Target, the chaperone NapD from a Candidatus Competibacteraceae bacterium: MSQNVHIASLVVLTQPDSWRTIHDAILALPGATVPASDPVGKLVVVLETETESDILSMTTQITAMKGVLTANLVYHQIEDAATLEEEL

Starting minibinder: SDELLMLLTAFIYLARRRRLSIKTLKEERERLKDEVENSENKEEYQEALEEFEEVYYKRIKKENN

The site spans the target's strands, including S9, V11, K42, V46, E48, Y75 and E79, and the neighboring loops, including its acidic tail, E85 to L88. All structures are models, and every gain, loss or tie in binding is computed rather than measured. Each round alters the reference, the best binder so far.

Round 1. Binder S21 hydrogen-bonds to target E79, and binder R59 forms a salt bridge with target E87. If we introduce S21->V and R59->Y, does modelled binding go down?

Prediction: Yes, steeply, and no reliable bound arrangement emerges. Losing a hydroxyl and a positive charge beside acidic partners may be responsible, but the substitutions cannot be separated. The starting design remains the reference.

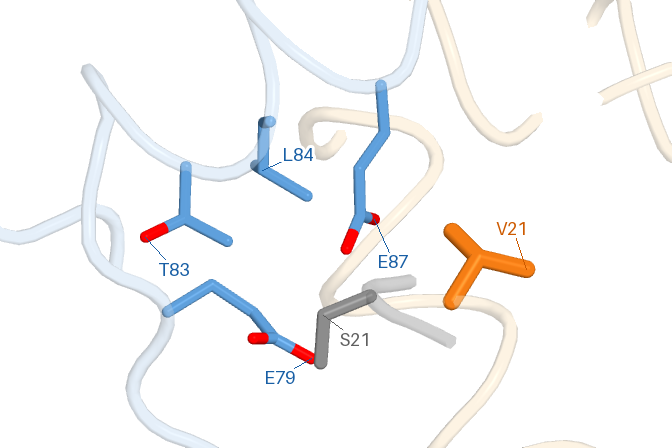
S21->V, overlaid on the earlier pose near target E79 and E87, with the old side chain gray, the new one orange and target residues blue. Each close-up shows one of several predicted models, with close polar atoms joined by dashes; the text goes by what most predictions agree on, which may be fewer bonds.

Round 2. Binder M6 rests against target V11, K42, L43 and V44, while binder R18 touches target L88 and hydrogen-bonds to E87's backbone. Say we engineer in M6->D and R18->G. Gain, loss or no real change?

Prediction: Gain, and this becomes the reference. D6 takes over the salt bridge to target K42 from binder D2. Binder G18 and R16 form backbone hydrogen bonds with target E85 and L88, respectively. Charge pairing, a more pliable loop or both may help.

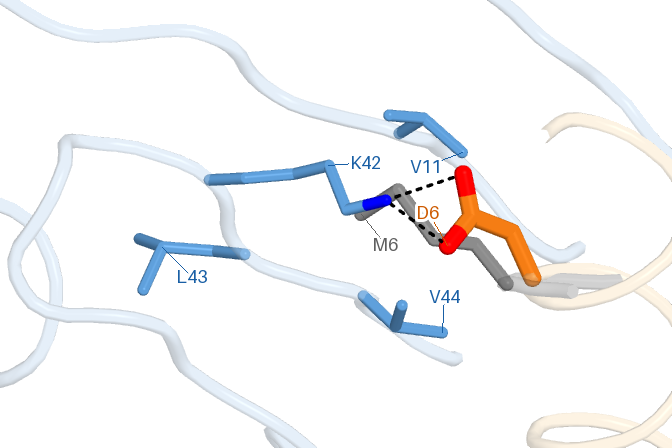
M6->D beside target V11, K42, L43 and V44.

Round 3. Binder F11 lies against target Y75, and binder G18 bonds to target E85's backbone. Is the variant with F11->A and G18->A expected to bind worse?

Prediction: Yes, much worse, with no dependable docked structure. Removing the aromatic ring or restricting the loop could each be costly. The reference stands.

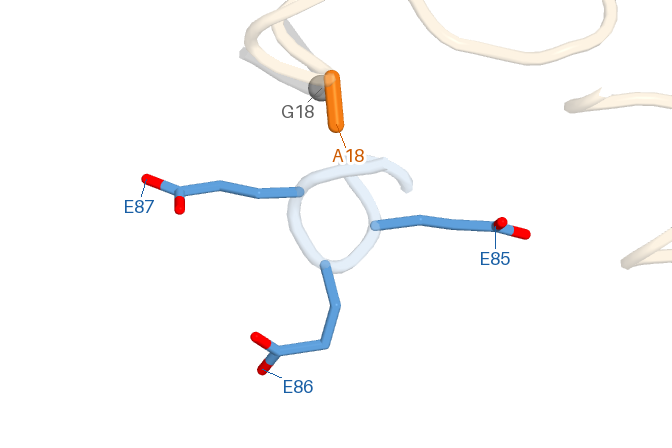
G18->A near target E85, E86 and E87.

Round 4. Binder F11 still meets target Y75, while binder R59 now lies against target E85 and L88 and hydrogen-bonds to E86's backbone. In what direction, if any, would F11->Y with R59->K move computed binding?

Prediction: Downward, so neither is kept. Y11 preserves the ring contact, but K59 has no lasting hold on the tail. That suggests lysine is the problem, though the added hydroxyl could also matter.

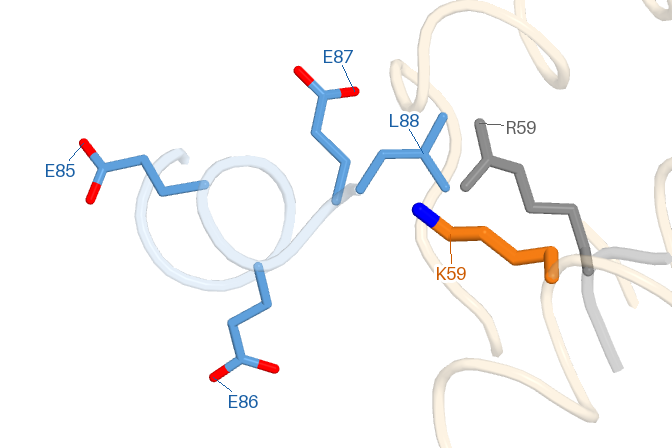
R59->K near target E85 through L88.

Round 5. Binder A10, in the first helix, only grazes target S9 and V44. Would you keep A10->T or drop it?

Prediction: Keep it; binding improves greatly, giving a new reference. T10 nestles against target S9 and hydrogen-bonds to it. Threonine probably fills spare room while supplying a partner for the serine hydroxyl.

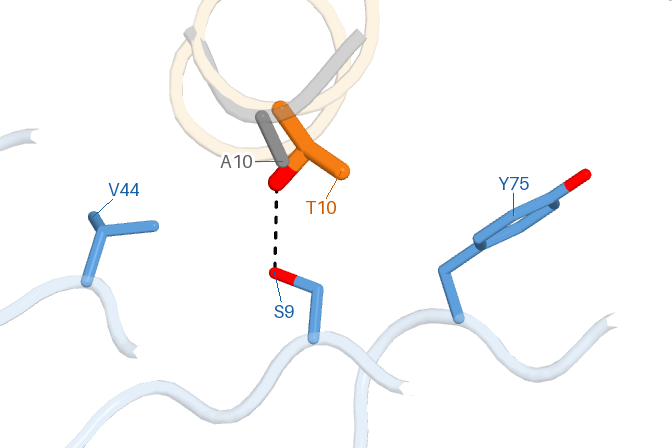
A10->T among target S9, V44 and Y75.

Round 6. Binder D6 touches target V11 and pairs with K42, and binder R19 pairs with target E48. Quick check on D6->K with R19->H: gain, loss or wash?

Prediction: A large loss; both are discarded. K6 touches target V11 and V44 but brings like charge toward K42. H19 hydrogen-bonds to target E48, while binder R17 switches its salt bridge from E87 to E48. Disrupted charge pairing is the likely cause.

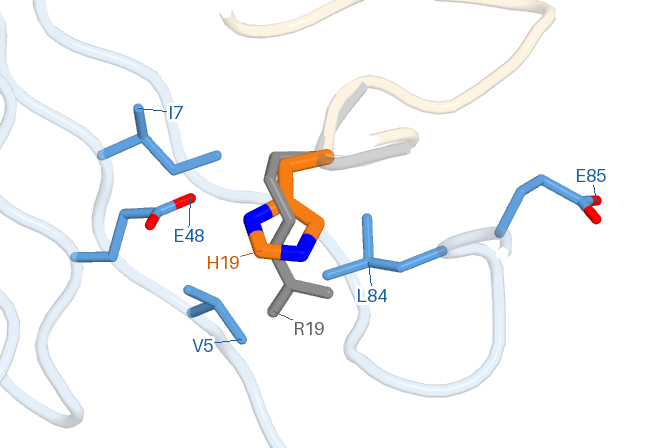
R19->H near target I7, E48 and L84.

Round 7. Binder Y13 hydrogen-bonds to target T33 and covers P35 and V46, and binder R59 holds the tail. If we introduce Y13->Q and R59->K, does modelled binding go down?

Prediction: Yes, sharply, so the reference stays. Q13 retains only target P35, whereas K59 this time keeps arginine's contacts. The missing ring is the natural suspect, but lysine also featured in round 4's loss.

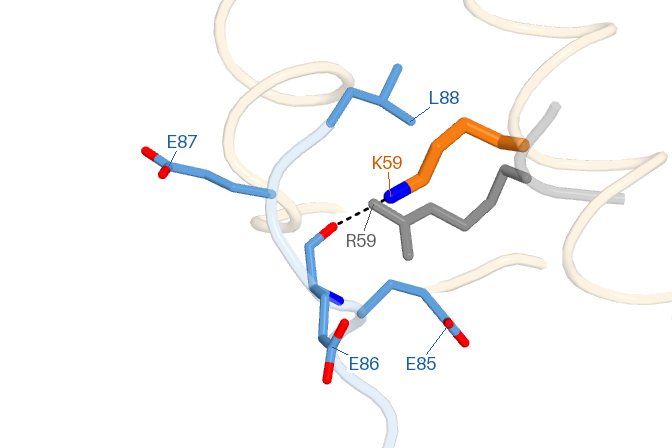
R59->K alongside target E85, E86 and L88.

Round 8. Binder K58 just brushes target L88. Say we engineer in K58->L. Gain, loss or no real change?

Prediction: No real change, and it is not adopted. L58 settles against target L88, but a greasy contact at the very end of the chain apparently adds little.

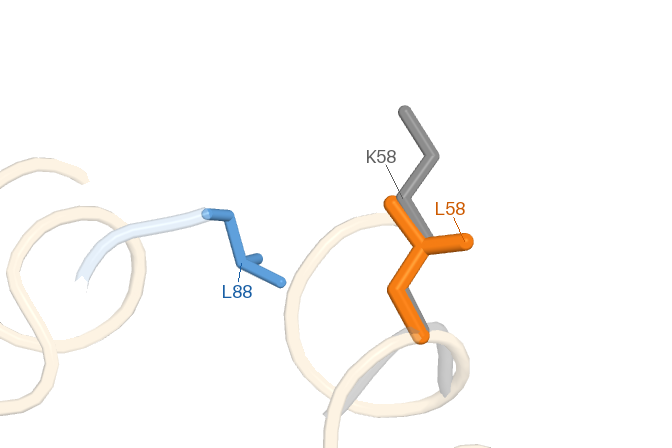
K58->L beside target L88.

Round 9. Binder I22 leans on target E85, and binder K62 forms a salt bridge with target E86. Is the variant with I22->A and K62->L expected to bind worse?

Prediction: No, about equally; the reference holds. A22 loses contact and L62 only skims target L88. The old contacts may be dispensable, or offset by new ones between binder L7 and target V74 and between binder R17 and target E48.

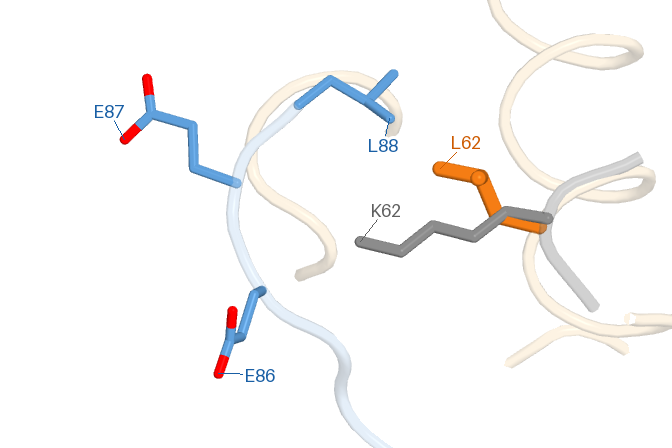
K62->L near target E86, E87 and L88.

Round 10. Binder T9 grazes target A36, while binder T24 touches target Q77 and hydrogen-bonds to E79. Which way, if any, would T9->L with T24->Y move computed binding?

Prediction: Far downward, and neither survives. L9 still only grazes A36. Y24 reaches target Y75 and Q77, but binder positions 21 and 24 both lose a hydrogen bond to E79. The bulky ring plausibly disturbs that anchor.

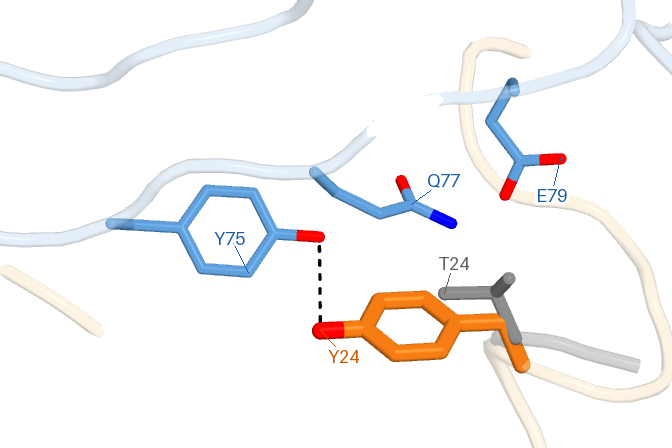
T24->Y among target Y75, Q77 and E79.

Round 11. Binder R17 forms a salt bridge with target E87, and binder R59 contacts target E85, E86 and L88. Would you keep or drop R17->N with R59->Q?

Prediction: Drop it; binding suffers badly. Neither new residue stays in touch with the target, and binder R16 and K62 also release the tail. Shorter, neutral side chains seem poorly suited to this acidic stretch.

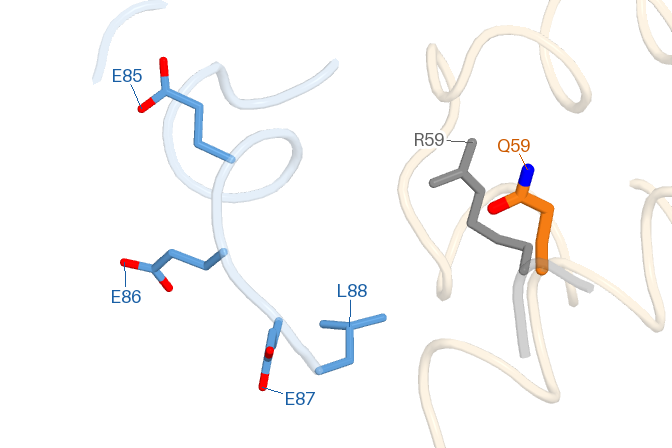
R59->Q near target E85 through L88.

Round 12. Binder R17 pairs with target E87, and binder I22 touches target E85. Quick check on R17->E with I22->V: gain, loss or wash?

Prediction: Loss, leaving the reference in place. V22 picks up target E87, but E17 finds no stable partner, and binder R16, G18 and R59 lose their hydrogen bonds to the tail. Repulsion between glutamates is a likely contributor.

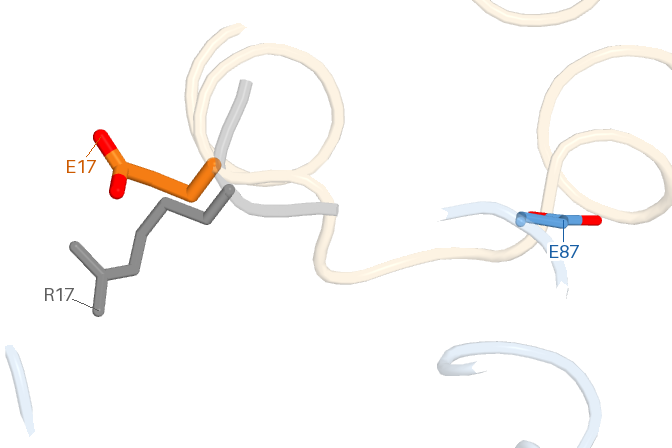
R17->E near target E87.

Round 13. Binder T9 sits at the fringe of target A36, and binder R17 pairs with target E87. If we introduce T9->I and R17->K, does modelled binding go down?

Prediction: No, it goes up, and this becomes the reference. K17 preserves the salt bridge, I9 lightly brushes target A36 and V44, and binder L20 gains target Q77 and E79. These modest shifts do not reveal which substitution helps.

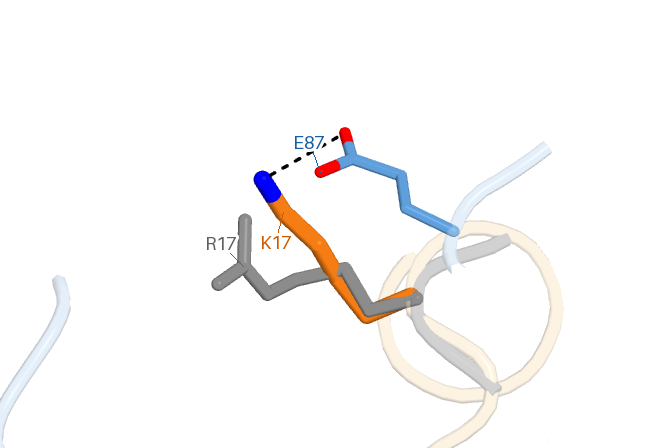
R17->K beside target E87.

Round 14. Binder Y13 contacts target T33, P35 and V46. Say we engineer in Y13->H. Gain, loss or no real change?

Prediction: No real change, so tyrosine stays. H13 keeps all three partners and the hydrogen bond to T33, suggesting that either polar ring can serve.

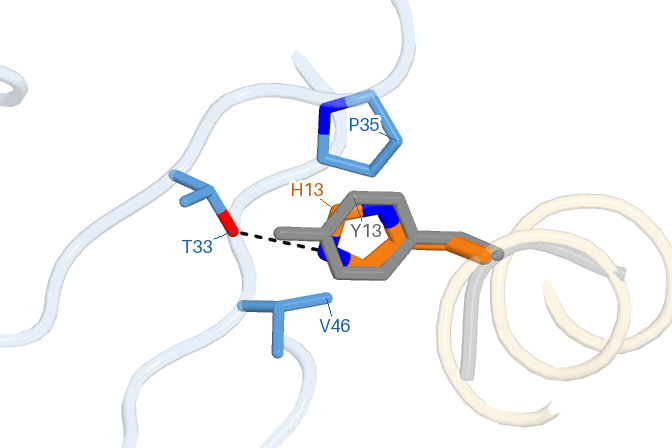
Y13->H against target T33, P35 and V46.

Round 15. Binder T24 rests on target Q77 and hydrogen-bonds to E79. Is the T24->I variant expected to bind worse?

Prediction: Yes, worse, and it is set aside. I24 makes only glancing contact, and binder L20 slips off target Q77 and E79. Isoleucine is branched like threonine but larger and without a hydroxyl, so the lost hydrogen bond probably matters, consistent with round 10.

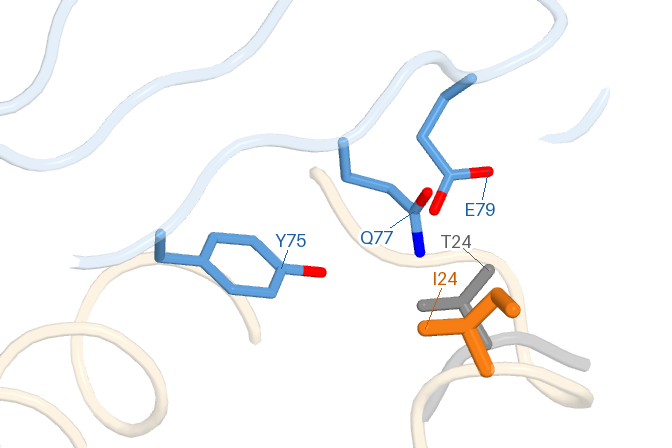
T24->I near target Y75, Q77 and E79.

Round 16. Binder E35, in the second helix, has no persistent target contact. In what direction, if any, would E35->L move computed binding?

Prediction: No direction; it stays put, as does the reference. L35 makes no lasting contact either, which presumably explains the tie.

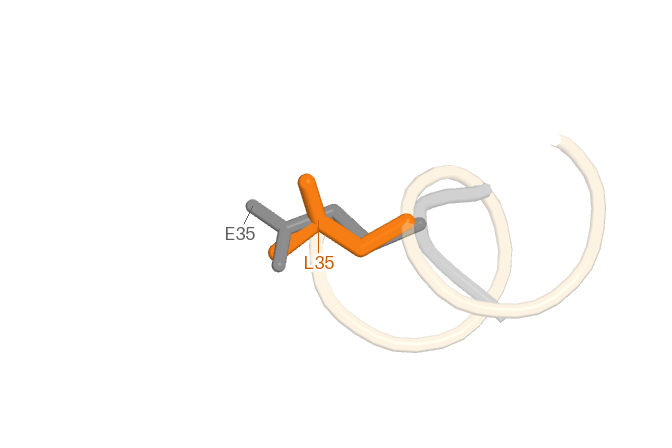
E35->L, with no target residue close enough to draw.

The best design comes from round 13 and carries M6->D, T9->I, A10->T, R17->K and R18->G. It is predicted to bind far better than the start, with a confidently modelled interface.

Final sequence: SDELLDLLITFIYLARKGRLSIKTLKEERERLKDEVENSENKEEYQEALEEFEEVYYKRIKKENN

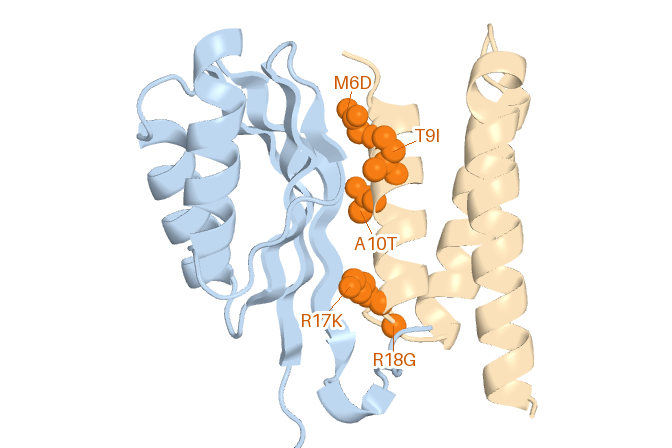
The final complex, with the target pale blue, the binder pale orange and side chains that differ from the start as orange spheres.

Against this target, the predictions favor small hydroxyl side chains opposite polar strand residues: binder T10 at target S9, and binder T24 and S21 at target E79. They favor a polar ring at binder 13, tyrosine or histidine, over target T33, P35 and V46. Binder F11 and L14 supply hydrophobic contact with target Y75.

Charges appear best matched with binder D6 facing target K42, binder R19 facing target E48, and binder K17 and R59 along the acidic tail, where binder G18 bonds backbone to backbone. These preferences, like those at 11 and 21, rest on paired substitutions and are less certain.

The predictions discourage larger side chains at binder 24 and, more tentatively, positive charge at 6 or loss of it at 17, 19 or 59. Extra leucines at the binder's periphery bring no computed benefit.